Side-chain changes in a minibinder against Gp37

The starting design is an 88-residue minibinder, with one strand and three helices, that lies across the Gp37 protein.

Target sequence: MSFRPLSQPSDLFDAIAEVLLERINDITVDNYDDFGSAEPGRAGAGAEILVEFERTTPADRSPDGRYGYEYAITLHCVVGRHRHRAALEAVNLAAVVQRVATDALWGLPVDQVKRPEQLRAEPSFFKEGAHGYDAWGVSFTQYVALGPSLAPEDPVTVGMPQAAWKVDNDIDVDDEANYQPLVND

Starting binder sequence: RIYIIRYVANGGKDDRLKVLGQIKDAIEELKADGFLTFGLEDVIRIMEKLAKELEEVIENDDDPKKEREILRMLALYFEYLVDYKARQ

Predicted starting complex, target first:
């Protein structure tokens, strides 16, 4: 299996868009920064989700030496005001988007992305008039480690895979005594 | 229960297939958890795909680097789920 690598910020955009399109019907997903650049009629029959990268802050390097970043992200759920209950449709879509974002790694490698934090939804912006719309933004921060592993590849020790059972939260994962071989029971 | 896997390769094919069976059983135990978020469901689906790919790699027995990488990723996904349970 080829893993979907996270080499650059647009890979994160693509991963988010792919999951949203898979989980939610009758939407489009676009970059927030492109929204206002002559898109008349974008307020058509469906809803639109606009992905905004609000800011990025340097964070701890990953254990394998990658440079880490904390991304502040808002997913704007936009509904045209020609729709029957546009304001309610926007907040309903935001509730669905919050569920999709919960614990989401967006299909990206687990050694490059941590779960979203501080997930919340609130009204974001609106435009009145015949081409108007309502929007609710789903905001969160998410750690990412970009690029390839920087750790040297080590030889694999001969033997069977080992596991530790974690019950609730009380096991020390660094204690070798908690590990036993994975075998057929 | 959640597994944390450390991989130490180079057992015979039959032993590696037995380990794969244990990994598949652990994934099925996680699926039986009735309280998964959408994000966790997606992670489990990735783990299922990795287990299927691992079976193919073990059967072909000609790509030990790929086998080790799949096992490393599975171990990290299991650790991700352990960290989630610790937050409950």
């Amino acid at each position: 299996m080829s893993f979907r690598p996270l080499s650059q910020p647009s890979d994160l955009f693509d991963a988010i868009a792919e999951v949203l399109l898979e989980r939610i019907n009758d939407i489009t997903v676009d970059n927030y920064d492109d929204f206002g650049s002559a898109e008349p009629g974008r307020a058509g029959a469906g809803a639109e989700i606009l992905v905004e990268f609000e800011r990025t802050t340097p964070a701890d390097r990953s254990p394998d030496g990658r440079y880490g970043y904390e991304y502040a992200i808002t997913l704007h759920c936009v509904v045209g005001r020609h729709r029957h209950r546009a304001a309610l449709e926007a907040v309903n879509l935001a509730a669905v988007v919050q569920r999709v974002a919960t614990d989401a790694l967006w299909g990206l490698p687990v050694d490059q992305v941590k779960r979203p934090e501080q997930l919340r939804a609130e009204p974001s912006f609106f435009k009145e008039g015949a081409h108007g719309y309502d929007a609710w933004g789903v905001s969160f921060t998410q750690y990412v480690a970009l690029g390839p592993s920087l750790a040297p590849e080590d030889p694999v020790t001969v033997g069977m895979p080992q596991a530790a059972w974690k019950v609730d939260n009380d096991i020390d994962v660094d204690d070798e005594a908690n590990y036993q071989p994975l075998v057929n029971d | 229960r959640i597994y944390i896997i450390r991989y130490v390769a180079n057992g015979g094919k039959d032993d590696r297939l037995k380990v794969l069976g244990q990994i598949k059983d652990a994934i099925e135990e996680l699926k039986a958890d009735g309280f998964l978020t959408f994000g966790l469901e997606d992670v489990i689906r990735i783990m299922e795909k990795l287990a299927k790919e691992l079976e193919e790699v073990i059967e072909n027995d000609d790509d030990p680097k790929k086998e080790r990488e799949i096992l490393r990723m599975l171990a990290l996904y299991f650790e991700y789920l352990v960290d989630y349970k610790a937050r409950q």

The binder's strand pairs with target residues Q162 to K166 through backbone hydrogen bonds, and the loop after it follows target T157 to P161. The first helix rests near target P161 and L182. The second helix sets F38 against target R23, R99 and V100, while its E41 and D42 form salt bridges with that arginine at position 23. The third helix lays M73, L76, Y77 and Y80 over the target loop running from D103 to R115.

All structures and binding changes described here are computed, not measured. Each mutant is made from the best design so far and compared with it.

1. The complex formed with the binder bearing I5V and M73Q is likely looser than the starting one. On the strand, valine only grazes target L182, which isoleucine packed against. In the third helix, methionine lay against target F3, P109 and D111, whereas glutamine retains only F3. A polar amide may suit this partly hydrophobic patch poorly, although the two mutations cannot be separated.

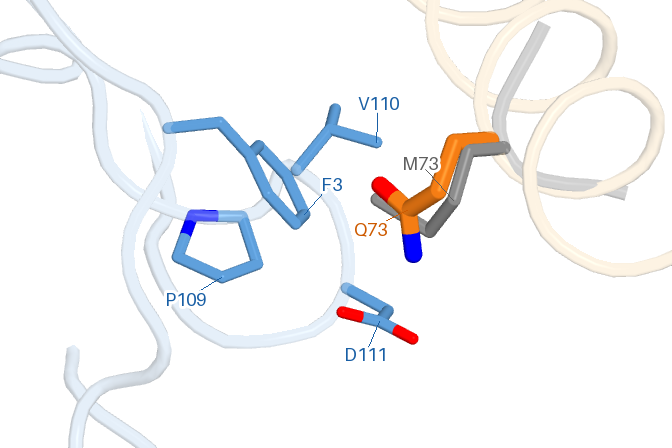
M73Q beside target F3, P109, V110 and D111, with the old side chain gray, the new one orange and target residues blue. Dashes in these pictures mark polar contacts in a single prediction; the text counts only contacts that most of the models share.

2. The binder bearing M73F and L76S is predicted to underperform the starting design. Its placement on the target is uncertain, so new contacts cannot be described. The mutations replace a flexible methionine with a rigid ring and remove the leucine that covered target V110. Either could plausibly disturb the fit of the third helix.

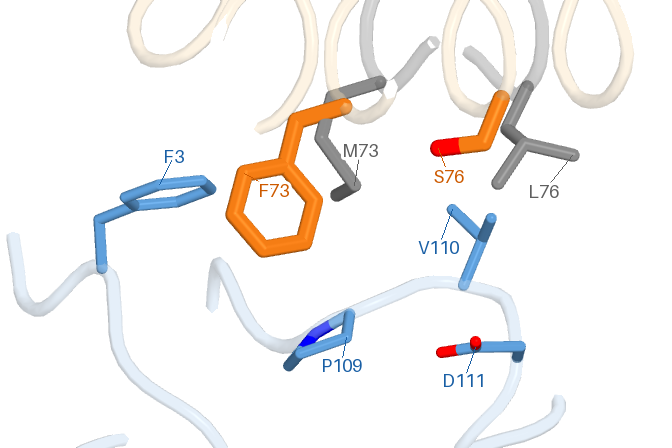
M73F and L76S with target F3, P109, V110 and D111.

3. With I4L, Y7D, E29A and E53D, modelled binding parallels that of the starting design. Binder L4 keeps the backbone bond to target A164 and the contact with V173, but loses Y179. D7 merely brushes target P161, D53 lets go of target M1, and position 29 makes no lasting contact with either side chain. These losses appear tolerable together, but the mutations are not kept.

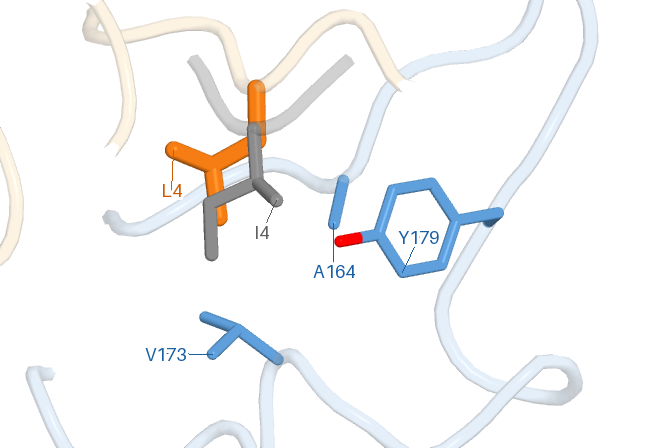
I4L with target A164, V173 and Y179.

4. Given Y7I and N10S, predicted binding rises, and this mutant becomes the best design so far. Both mutations lie in the loop after the strand. Isoleucine packs against target P161 as tyrosine did. Serine preserves the contact with target V158 and adds a hydrogen bond to the backbone of G159. A small polar side chain may fit well beside this exposed backbone, though the gain belongs to the pair.

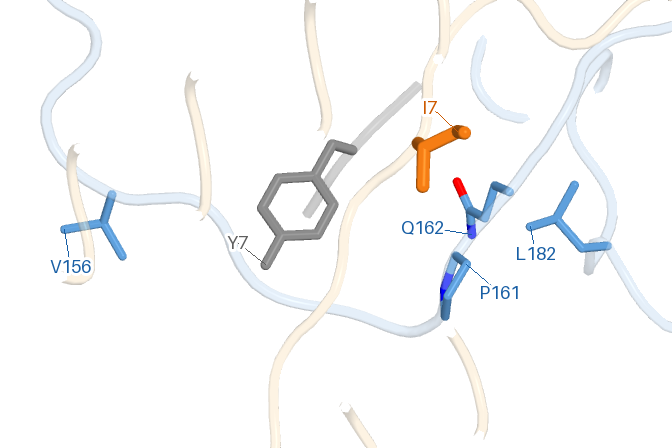
Y7I with target V156, P161, Q162 and L182.

5. The complex with the binder bearing R45N, K49W, Y77R and Y80H is likely far looser than with the best design so far. No reliable arrangement emerges. Binder R45 and K49 had little favorable contact to lose, but both tyrosines packed against target V110 and hydrogen-bonded to the backbone of the surrounding loop. Losing these rings is the most plausible cause.

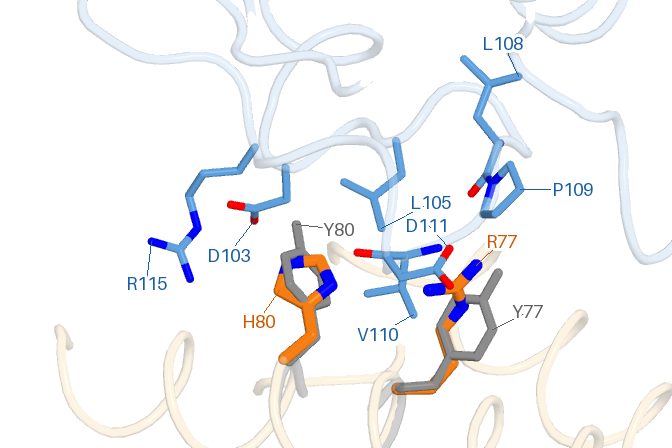
Y77R and Y80H, laid onto the earlier design's pose, with target D103, L105, L108, P109, V110, D111 and R115.

6. The binder bearing R1M and Y77R is expected to fall far short of the best design so far. Again, its position cannot be modelled with confidence. Binder R1 bonded to target K166 through its backbone, which methionine could also do. Suspicion therefore falls on Y77R, shared with the previous mutant, which replaces a ring lying against hydrophobic target F3 and V110 with a charged side chain.

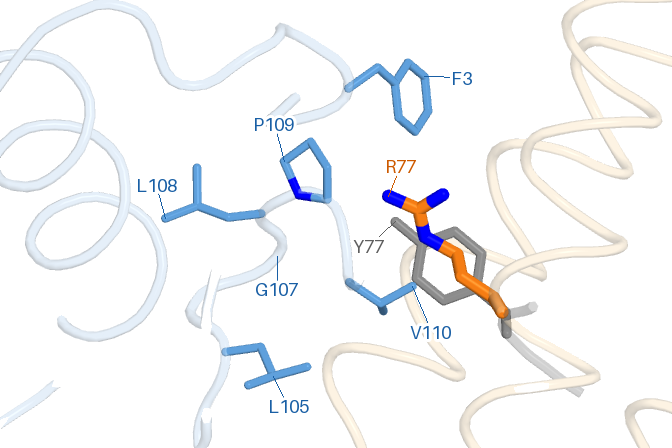
Y77R with target F3, L105, G107, L108, P109 and V110.

7. The computed binding of the D14E and L40M mutant surpasses that of the best design so far, and both mutations are carried forward. Position 14 stays clear of the target, and methionine at the start of the second helix packs against target D103 just as leucine did. These local contacts do not explain the gain. Elsewhere, binder R87 gains a salt bridge with target D103 and packing against R115, and binder I2 settles against target K166, which may contribute.

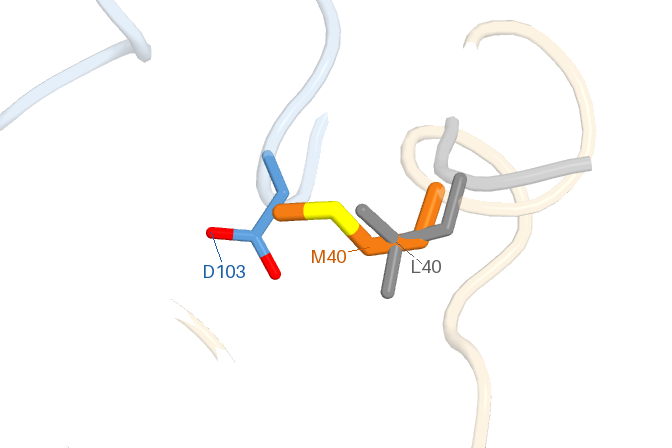
L40M with target D103.

8. Given K18G, F38I, R45Y and E53L, predicted binding drops. Glycine gives up the lysine's contact with target V183 and may weaken the first helix. Binder I38 still meets target R23, R99 and V100, but the backbone hydrogen bond to R23 disappears. Y45 forfeits a salt bridge with target E22, while L53 loses only glancing contacts. The cost could be spread over several positions.

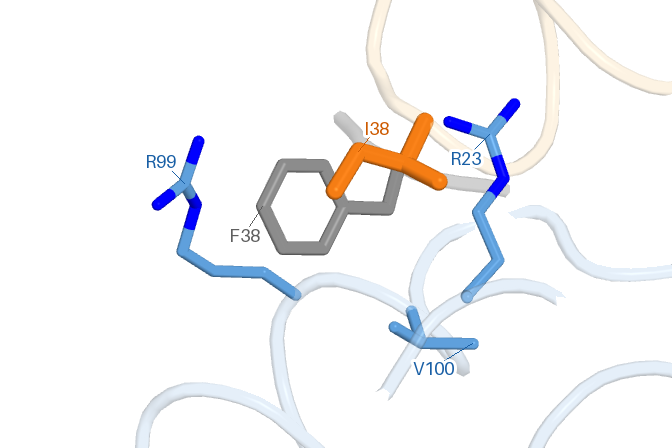
F38I with target R23, R99 and V100.

9. The complex with the binder bearing E53Y and Y80N is likely looser than with the best design so far. The new tyrosine gains packing against target M1. Asparagine, however, retains only target V110, losing L105, R115 and the hydrogen bond to the D103 backbone. It is probably too short to span this loop. The binder's strand also loses backbone bonds to target A164 and K166, so the disturbance extends beyond the mutated sites.

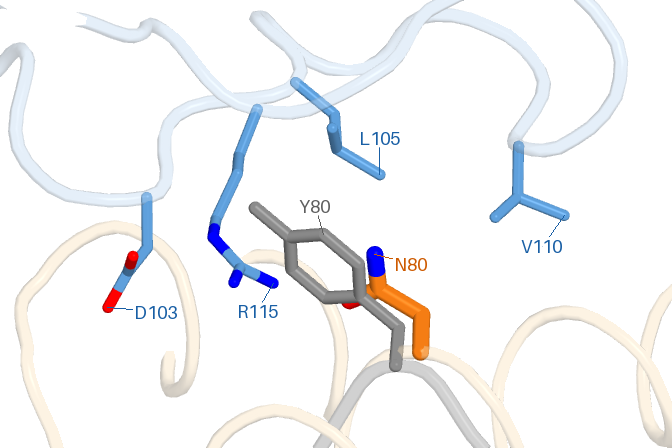
Y80N with target D103, L105, V110 and R115.

10. The binder bearing E53L and R87E is predicted to underperform the best design so far. Leucine gives up only faint contacts at the target's N-terminus. At the end of the third helix, the charge reversal exchanges a salt bridge with target D103 for one with R115, and binder L76 loses target V110. Relieving the repulsion between two arginines looks attractive, but the pairing with D103 may be worth more.

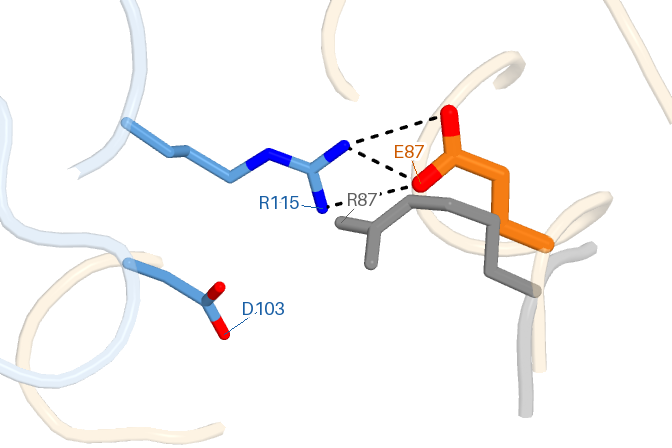
R87E with target D103 and R115.

11. With I5T, S10F, L50Q and R87E, modelled binding falls far below that of the best design so far. Binder T5 trades packing against target A163 for a hydrogen bond to Y179. F10 leaves target V158 for M160 and bonds to G159 through its own backbone. Q50 loses target F3, and E87 forms no salt bridge. The strand's bonds to target A164 and K166 also vanish, suggesting that several anchors loosen at once.

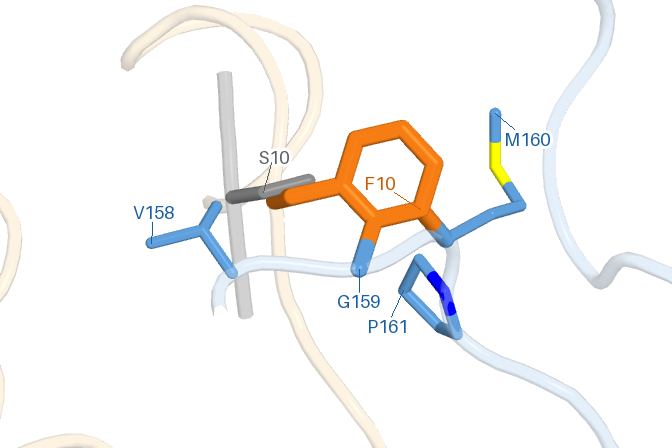
S10F with target V158, G159, M160 and P161.

12. Given I5A, V19F, L81Y and Y84F, predicted binding rises, and all four mutations are kept. In the first helix, phenylalanine packs against target P161 and L182, where valine met P161 and V183. Binder A5 gives up target A163, position 81 remains out of contact, and F84 lies against target D103 as tyrosine did. Binder I7 and M40 lose packing against target P161 and D103, respectively. The larger ring at position 19 may fill its hydrophobic site better, but its contribution is not isolated.

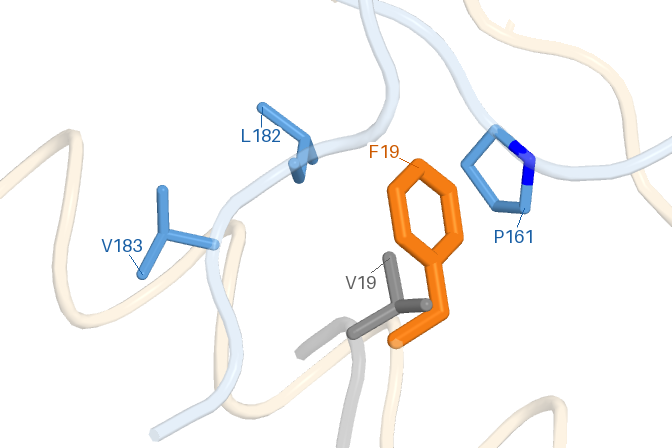
V19F with target P161, L182 and V183.

13. The complex with the binder bearing F19Q, T37I, K49E and E53R is likely far looser than with the best design so far. Glutamine loses target L182 and only skims P161. Isoleucine cannot make the threonine's hydrogen bond to target D103, and the backbone bond between binder G39 and target T102 disappears too. Binder E49 and R53 both gain hydrogen bonds to the backbone of target F3, which apparently do not compensate.

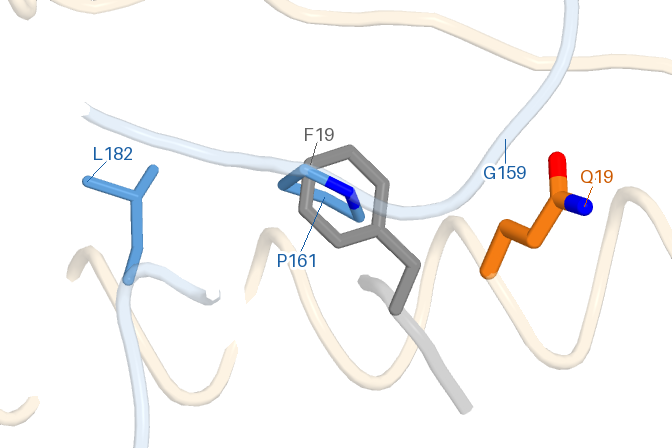
F19Q with target G159, P161 and L182.

14. The binder bearing I4L, S10L, M40H and F84N is expected to perform far worse than the best design so far. Binder L4 loses firm packing against target K166 and V173, and L10 loses the hydrogen bond to target G159. H40 picks up target D103 as N84 withdraws from it. Binder Y80 also loses target V110, and binder R87 its salt bridge. Since I4L was tolerated in mutant 3, the other mutations, or their combination with it, are the likelier cause.

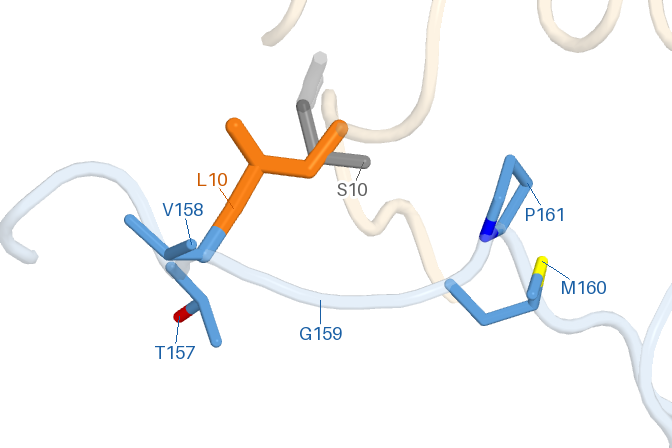
S10L with target T157, V158, G159, M160 and P161.

15. With A32S and V82L, computed binding is on a par with that of the best design so far. Position 32 makes no sustained contact before or after. Binder L82 touches target K166 more lightly than valine did, while binder A9 gains target P161. Both mutated sites appear peripheral, and neither mutation is retained.

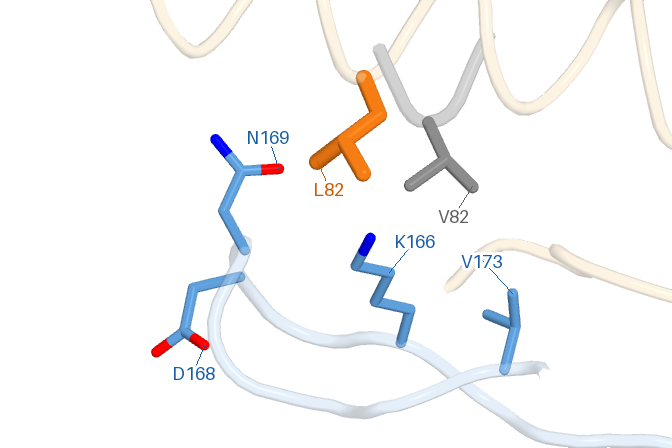
V82L with target K166, D168, N169 and V173.

16. Given S10N, F19V, M40L and F84Y, all returns to starting residues, predicted binding drops. Binder N10 keeps the hydrogen bond to target G159, so that bond does not require serine, but it loses the packing there. V19 still reaches target P161 and L182 and adds V183. L40 remains marginal, and Y84 loosens from target D103. These modest differences explain little, though the result supports the four replaced residues as a group.

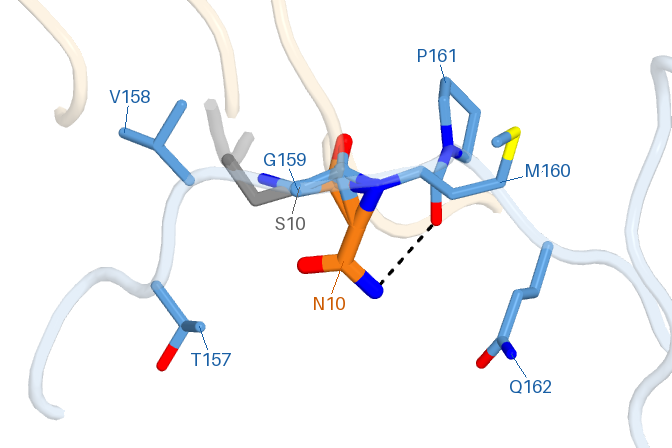
S10N with target T157, V158, G159, M160, P161 and Q162.

17. The complex with the binder bearing R45Q and R87Y is likely looser than with the best design so far. Each binder arginine sat near a target arginine while pairing with an acid, R45 with target E22 and R87 with target D103. Glutamine makes no lasting contact, and tyrosine keeps only the packing against target R115. The salt bridges seem, together, to outweigh the nearby repulsions.

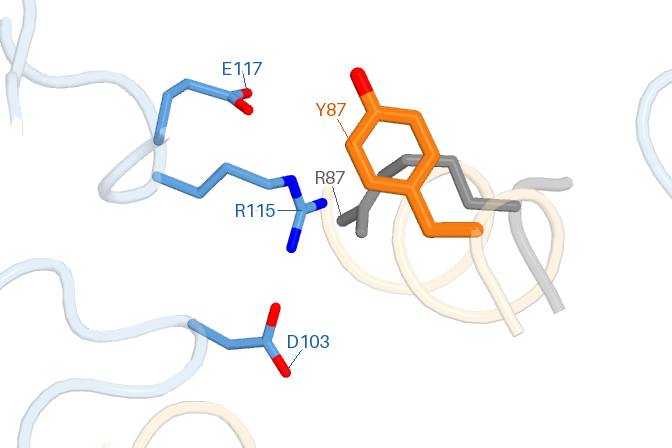
R87Y with target D103, R115 and E117.

The best design overall is mutant 12, which carries I5A, Y7I, N10S, D14E, V19F, L40M, L81Y and Y84F. It is predicted to bind far better than the starting design, and its interface is modelled with confidence.

Final binder sequence: RIYIARIVASGGKEDRLKFLGQIKDAIEELKADGFLTFGMEDVIRIMEKLAKELEEVIENDDDPKKEREILRMLALYFEYYVDFKARQ

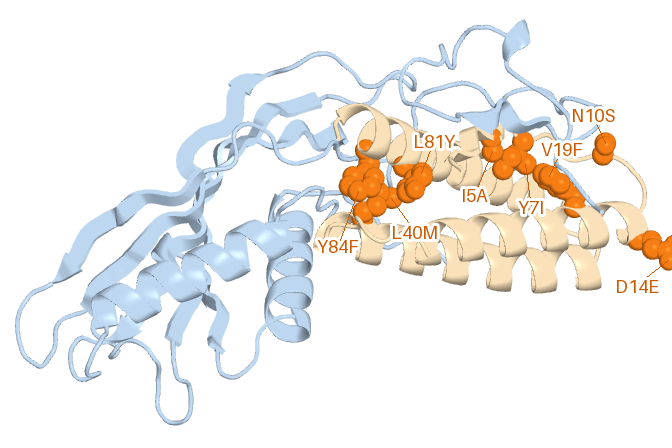
The final complex, with the target pale blue, the binder pale orange and the side chains that differ from the start as orange spheres.

Because mutations always came in groups, preferences at single positions remain inferences. The predictions favor a third helix that covers the target's F3 and its D103 to R115 loop with large side chains: methionine at binder position 73, leucine at 76, and tyrosines at 77 and 80 that combine packing with hydrogen bonds to the target backbone. At the other end of the interface, they favor a strand paired with the target around K166, a small polar residue at binder position 10 beside target G159, and a hydrophobic residue, preferably phenylalanine, at 19 against target P161 and L182.

Around the second helix, the favored design keeps T37 hydrogen-bonded to target D103, F38 and L50 on hydrophobic surface, and acids at 41 and 42 facing target R23. Arginines at binder positions 45 and 87 pair with target E22 and D103. The predictions argue against charged or short polar replacements for the hydrophobic anchors, bulky residues at position 10, and giving up those salt bridges merely to escape a neighboring positive charge.